Side chain changes in a minibinder against an archaeal zinc finger protein

The starting design is an 89-residue minibinder that lays its four strands and a long loop against an archaeal target, the small zinc finger protein HVO-2753-like zinc-binding pocket domain-containing protein. All structures and binding outcomes here are computed predictions, not measurements.

Target sequence, possibly one domain of the protein: MASAIATQFPPVHEAAPIRICSSCKKPIVPGEKAVSFRCPNCGAVMFWRCQKCRSMVIIYKCPNCGFEGP

Starting binder: SYIIQKIIDFLKNNGLDKLGKVKIRQKGDRYFVIIFTKKKPYEAISEETIERMIKYFEVLGFVVFVELAPDHNDPDEGDIDITIRPKNN

Here is the predicted structure of the unmutated complex.
């Protein structure tokens, strides 16, 4: 069985999606300064970068094509 | 380093250092630049300036990638993210 979708998570509230920083892997709280963009090399992966990682120039690596960026 | 100085020179000659704080990190033969702009990234740098940057570093043997990344919550600010790496990767 590839997946089991017997019951979906009920949409009890309109919850904002939780975004995870691609570099430090910590949650980005709604309202927090952050950027998002697609991989500049392959275009196939969406990245989110929190302010702390941006300010420290923590390098990200694309899991699809290996591209590294700030 | 020679390439770091070339980066600094390009930024200054094109007024990019005045857009906001600039941070440069080197990892091996690769260079990463973030310009933290106080204006919309797409308005802060022209396509012509980006093309000029690409040619400038291409002559030096490098490929340039530029990402214009508005802040998700304050689109009047954002990053100009630049990766500079050797051509023969």
């Amino acid at each position: 069985m590839a997946s089991a979708i017997a019951t979906q998570f009920p949409p009890v509230h309109e919850a904002a999606p939780i975004r995870i920083c691609s570099s430090c892997k910590k949650p980005i709280v709604p309202g927090e300064k952050a950027v998002s963009f697609r991989c500049p090399n392959c275009g196939a992966v969406m990245f989110w970068r929190c302010q702390k990682c941006r300010s420290m120039v923590i390098i990200y690596k694309c899991p699809n094509c290996g591209f590294e960026g700030p | 380093s020679y390439i770091i100085q070339k980066i600094i020179d390009f930024l200054k000659n094109n007024g990019l250092d005045k857009l906001g704080k600039v941070k440069i990190r080197q990892k091996g033969d690769r260079y990463f630049v973030i310009i933290f702009t106080k204006k919309k990234p797409y308005e802060a740098i022209s396509e012509e300036t980006i093309e000029r940057m690409i040619k400038y570093f291409e002559v030096l043997g490098f490929v340039v990638f530029v990402e214009l990344a508005p802040d998700h919550n304050d689109p009047d600010e954002g990053d100009i993210d630049i990766t500079i790496r050797p051509k023969n990767n």

On one side of the binder's sheet, F32, I34 and F36 cover a target surface running from P70 and I59 past V57 to the helical R54 and S55. Binder K27 and R30 form salt bridges with target E68, as binder D71 and D79 do with target R54. On the other side, the third strand lies over target V35, F37 and F67, and the loop that follows hydrogen bonds to the backbone of target A34.

After F36E, in the binder's second strand, predicted binding is sharply reduced. The phenylalanine rests against target R54 and S55, whereas the glutamate only grazes S55. An acid beside an arginine might look attractive, but no salt bridge appears to make up for the lost ring.

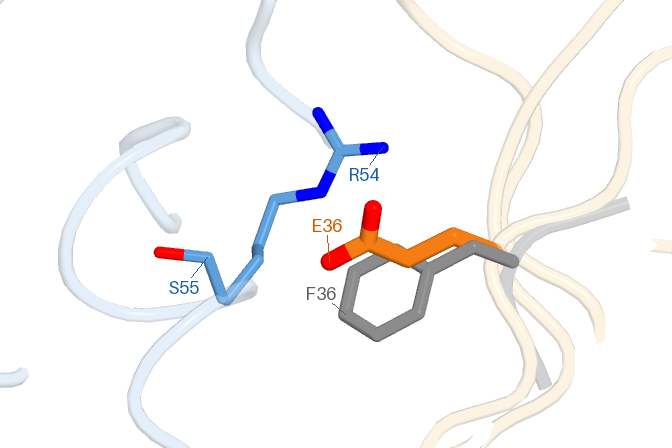
F36E beside target R54 and S55, with the old side chain in gray, the new one in orange and target residues in blue. Only one of the repeated predictions is pictured each time, with dashes for its possible hydrogen bonds; a bond that most other predictions lack is treated as absent in the text.

F36K puts the opposite charge at that position and badly hurts modelled binding. The lysine just brushes target Q51 and R54, and added packing of binder D79 on R54 does not compensate. Since both charges fare poorly, the likely problem is losing the broad, nonpolar face against the helix.

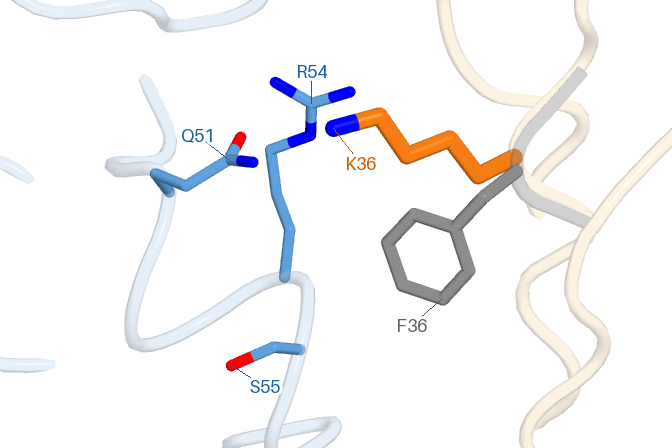
F36K with target Q51, R54 and S55.

For F32L, on the same strand, the computed result is weaker binding. Leucine keeps target G69 and P70 and picks up V57, but lets go of I59 and E68. The salt bridge from binder K27 to E68 also disappears. The smaller side chain seems unable to span this patch.

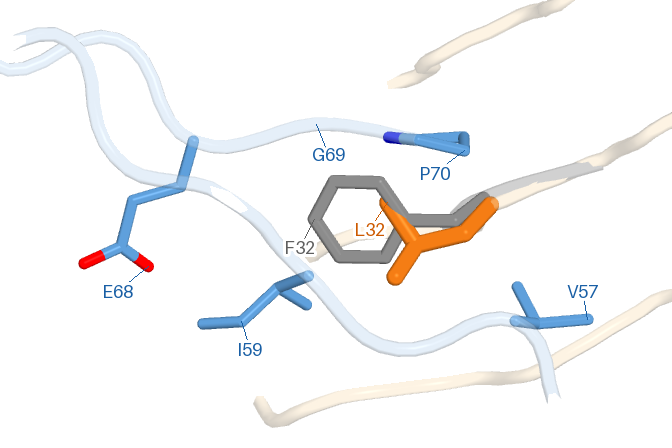
F32L among target V57, I59, E68, G69 and P70.

The G78E variant, in the long loop, is predicted to bind about as well as the start. The glycine hardly reaches target R54, and the glutamate finds no lasting partner. R54 trades its salt bridge with binder D71 for one with binder D81, which may be roughly an even exchange. The change is not kept.

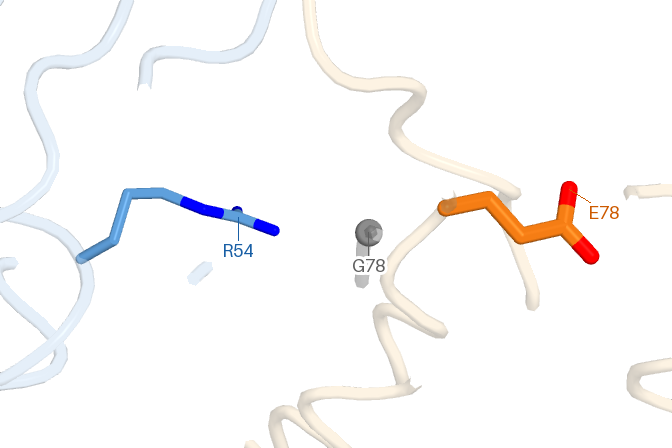
G78E near target R54.

H72Y, also in that loop, has essentially no effect on expected binding and is set aside. Both residues lean on target W48 and make a backbone-to-backbone hydrogen bond with target A34. That bond needs no particular side chain, and one ring apparently serves as well as the other.

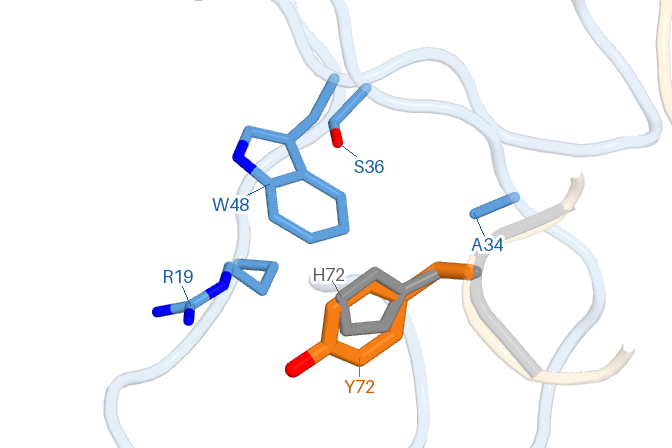
H72Y with target R19, A34, S36 and W48.

After F32W, predicted binding is reduced. Tryptophan retains the phenylalanine's partners and adds a hydrogen bond to the backbone of target E68. However, binder K27 loses target I59 and E68, and binder K23 stops packing against target S55. The larger ring may be fitting in at its neighbours' expense.

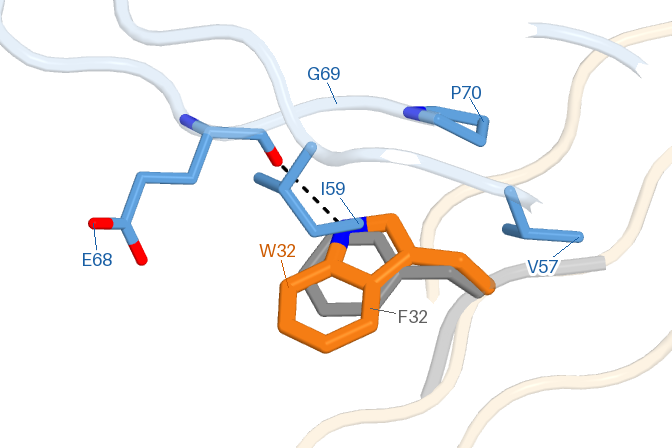
F32W among target V57, I59, E68, G69 and P70.

I34W, between the second strand's phenylalanines, greatly hurts modelled binding. The side chain still meets target V57 and P70 but exchanges R54 for I59. Binder K23 comes away from target S55, while binder D81 gains a salt bridge with target R49. Such a bulky ring probably keeps this part of the sheet from seating as before.

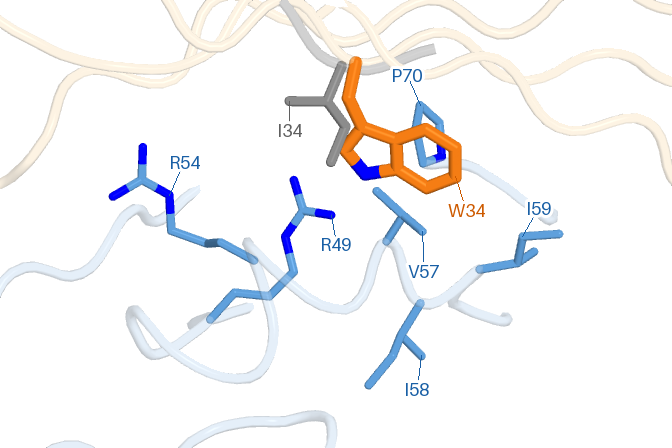
I34W with target R49, R54, V57, I58, I59 and P70.

For T83Y, in the fourth strand, the computed result is much weaker binding. Either residue touches target F67, but only threonine hydrogen bonds to the backbone of target E68. Tyrosine carries its hydroxyl much farther out, presumably too far to stand in. Binder F65 also loses contact with target N41.

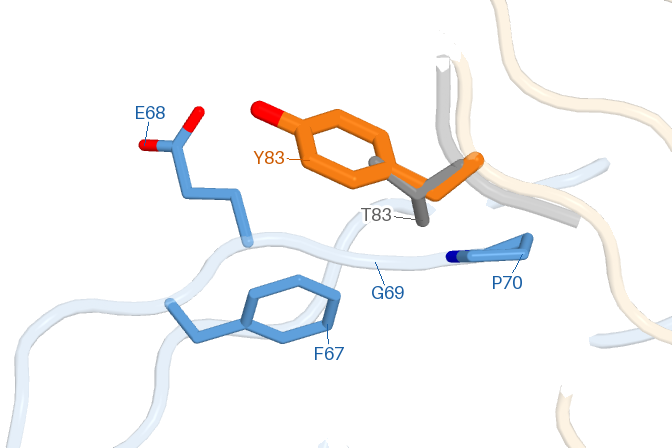
T83Y beside target F67, E68, G69 and P70.

The variant combining K23F in the first strand with F65R in the third is severely impaired in predicted binding. F23 stays against target S55 and V57 but cannot make the lysine's hydrogen bond to the S55 backbone. R65 keeps target F67 and adds hydrogen bonds to target N41 and the P40 backbone, while binder T83 loses its bond to target E68. The damage cannot be assigned to either change alone.

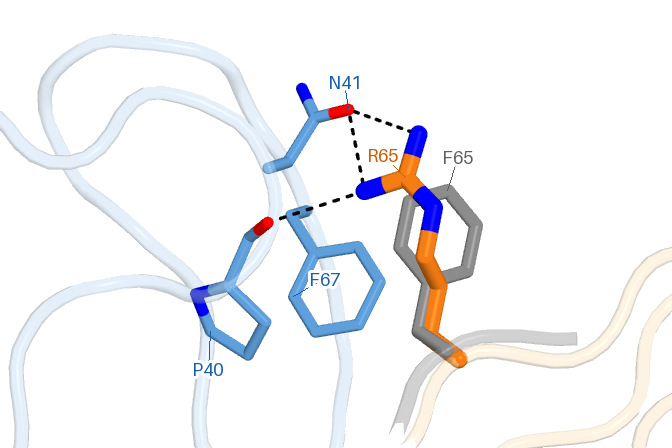
F65R with target P40, N41 and F67.

E67Q, in the third strand, has a favorable effect on expected binding, and this variant becomes the current lead. Glutamate and glutamine both lie against target F37, so the contacts do not explain the gain. One possibility is that a neutral amide is easier than a carboxylate to strip of water beside an aromatic ring.

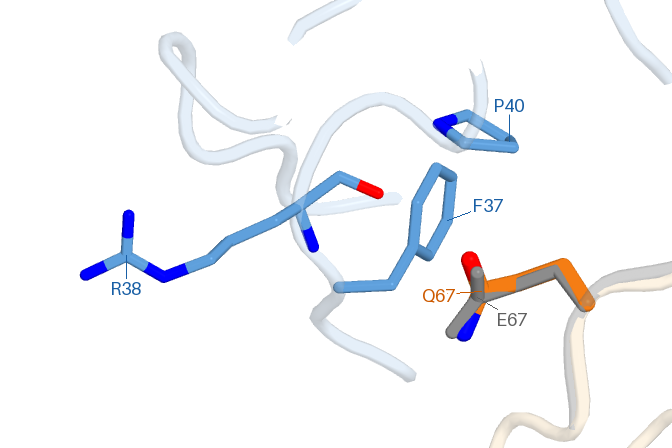
E67Q near target F37, R38 and P40.

After F32Y and F65A are added together to the current lead, predicted binding is reduced. Y32 keeps the ring's packing and hydrogen bonds to target E68, but binder K27 loses its salt bridge to that residue. A65 still touches target F67 but no longer reaches N41. Either the disturbed charge pairing or the lost bulk could be responsible.

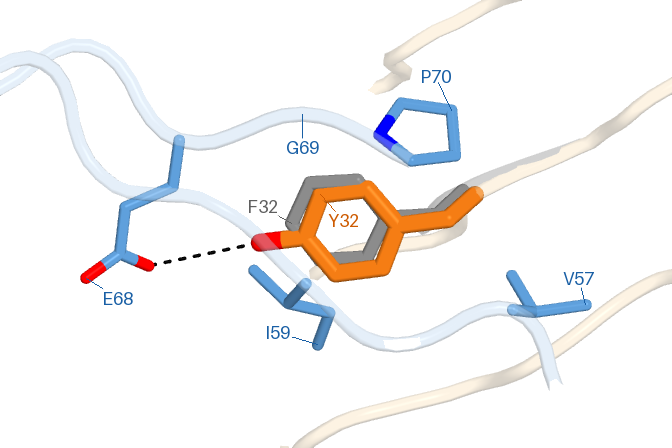
F32Y among target V57, I59, E68, G69 and P70.

A69T, in the third strand, hurts modelled binding. Alanine sits on target V35, and threonine reaches target F37 and Q8 as well, with the target's N-terminal segment now lying against binder Y42, I50 and I54. Meanwhile, binder K23 loses its hydrogen bond to target S55, binder F36 leaves S55, and binder F65 leaves target N41. The new contacts seem not to repay the disruption.

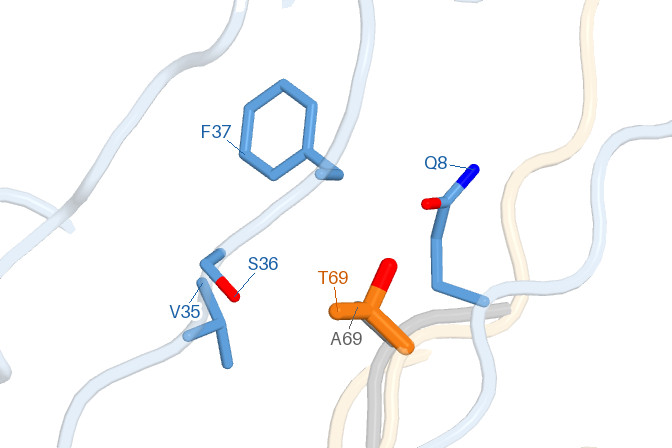
A69T with target Q8, V35, S36 and F37, the old binder laid onto the new pose.

For D71W in the loop together with D81F in the fourth strand, the computed result is far weaker binding. F81 extends from target P70 across V35, F37 and R54. W71 remains on target K33 but gives up the aspartate's hydrogen bond to the A34 backbone and its salt bridge with R54. Binder E77 also loses its salt bridge with K33. Lost polar anchoring may outweigh the added packing, though neither change is tested alone.

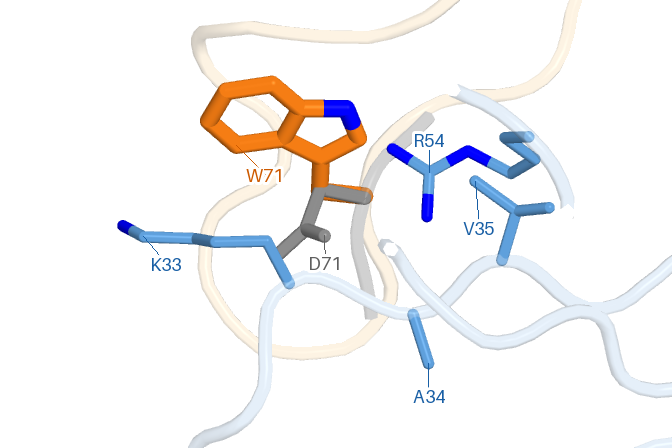
D71W beside target K33, A34, V35 and R54.

The R30K variant, in the second strand, is essentially unchanged in predicted binding and is not carried forward. Lysine preserves the salt bridge with target E68, suggesting that the positive charge matters more than the group carrying it.

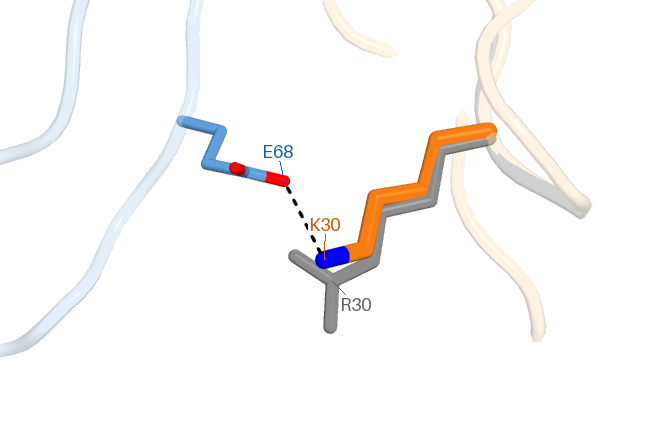
R30K with target E68.

F62Y in the third strand and H72I in the loop together have a favorable effect on expected binding, and both join E67Q in the current lead. Position 62 has no persistent target contact before or after. I72 keeps the backbone bond to target A34 and the contact with W48, and now also nestles against A34 and V35. Elsewhere, binder D71 loses target K33 and R54, and binder F36 loses target S55. A closer fit of the branched side chain is a plausible reason for the gain, but a contribution from Y62 cannot be excluded.

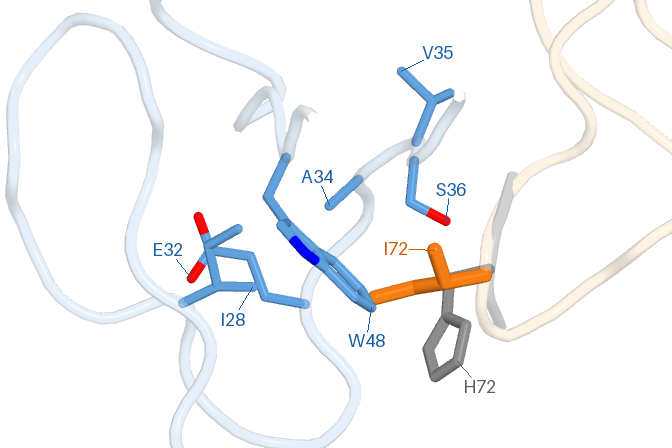
H72I with target I28, E32, A34, V35, S36 and W48.

After D71P, predicted binding falls far below that of the current lead. The aspartate hydrogen bonds to the backbone of target A34, while proline merely skims A34 and V35, and binder I34 slips off target R54. Proline has neither a polar side chain nor a backbone NH, and its rigidity may also distort the loop.

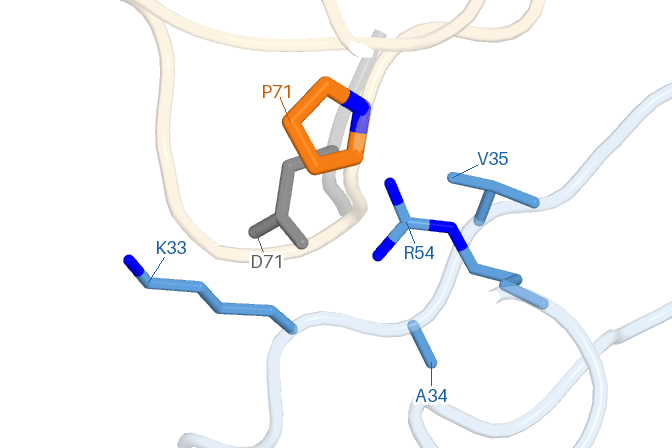
D71P beside target K33, A34, V35 and R54.

K55R, in the binder's second helix, neither helps nor hurts modelled binding appreciably, so it is left out. Neither residue has a stable target contact, and little would be expected from keeping the same charge away from the interface.

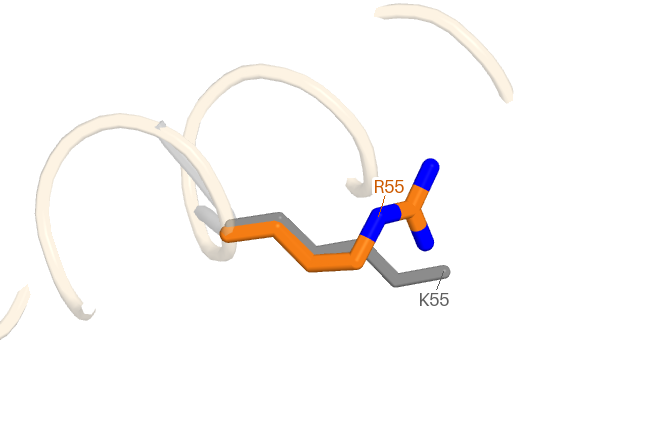
K55R, with no target residue close enough to draw.

For A69L, computed binding is about the same, and alanine stays. Leucine adds target F37 to the contact with V35, while binder Q67 moves off F37 toward target P40 and Y60. Binder T83 loses its hydrogen bond to target E68. There appears to be room for a larger residue, with gains and losses roughly cancelling.

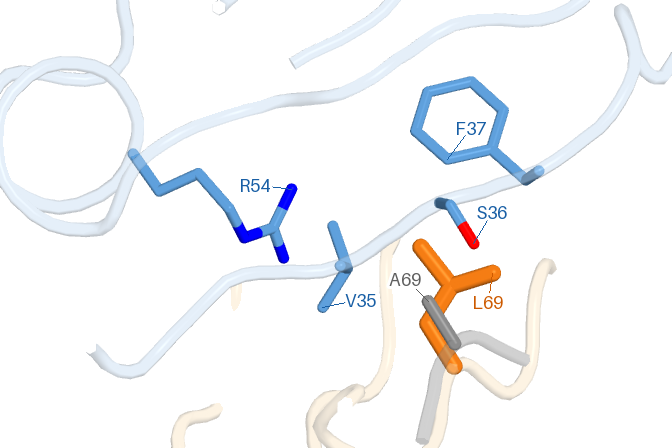
A69L with target V35, S36, F37 and R54.

The D79S variant, in the fourth strand, is improved in predicted binding and becomes the current lead. A hydrogen bond replaces the salt bridge with target R54. Binder K23 loses its bond to target S55, and binder I34 and D81 lose packing on target V57 and P70 respectively, so the contacts give no clear explanation. A small neutral partner for R54 may be cheaper to bury, or may ease repulsion among the binder's nearby acids.

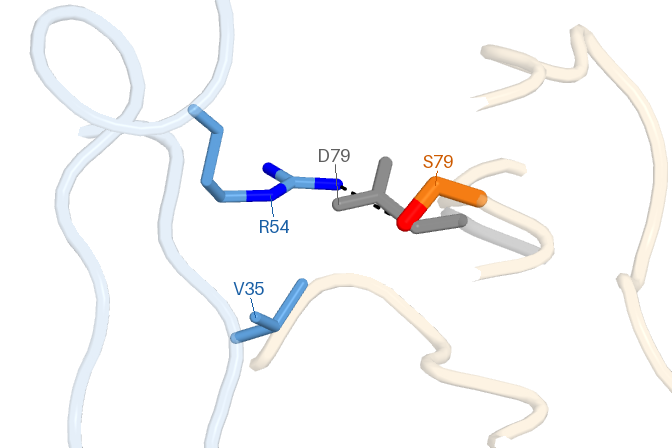
D79S near target V35 and R54.

The best design overall carries F62Y, E67Q, H72I and D79S. It is predicted to bind far better than the start, and its interface is modelled with confidence.

Final binder: SYIIQKIIDFLKNNGLDKLGKVKIRQKGDRYFVIIFTKKKPYEAISEETIERMIKYFEVLGYVVFVQLAPDINDPDEGSIDITIRPKNN

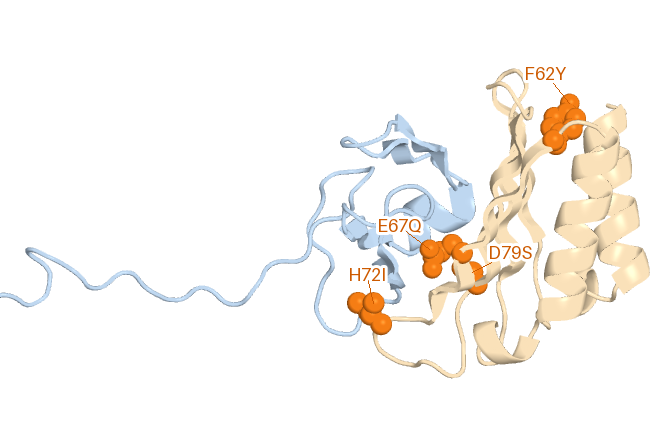
The final complex, with the target in pale blue, the binder in pale orange and side chains that differ from the start as orange spheres.

Against this target, the predictions favor a closely sized hydrophobic row on the binder: phenylalanine at 32 over target I59 and P70, isoleucine at 34, and phenylalanine at 36 against target R54 and S55. They disfavor charge at 36, tryptophan at 34, and either leucine or tryptophan at 32. Beside that row, they favor keeping positive charges at binder 27 and 30 for target E68, with lysine or arginine serving at 30, and a short threonine at 83 to bond to the E68 backbone. Binder K23 and F65 are sensible to retain, though they are only changed in pairs.

Across the rest of the interface, the predictions favor neutral polar residues over acids at binder 67, facing target F37, and at binder 79, facing target R54. Alanine suffices at 69, where leucine is tolerated and threonine is best avoided. The loop does best holding the backbone of target A34, with aspartate at 71 and, on the evidence of a paired change, isoleucine at 72 against target V35 and W48. Avoid proline at 71, and be wary of large rings that come at the cost of existing hydrogen bonds to the target's backbone.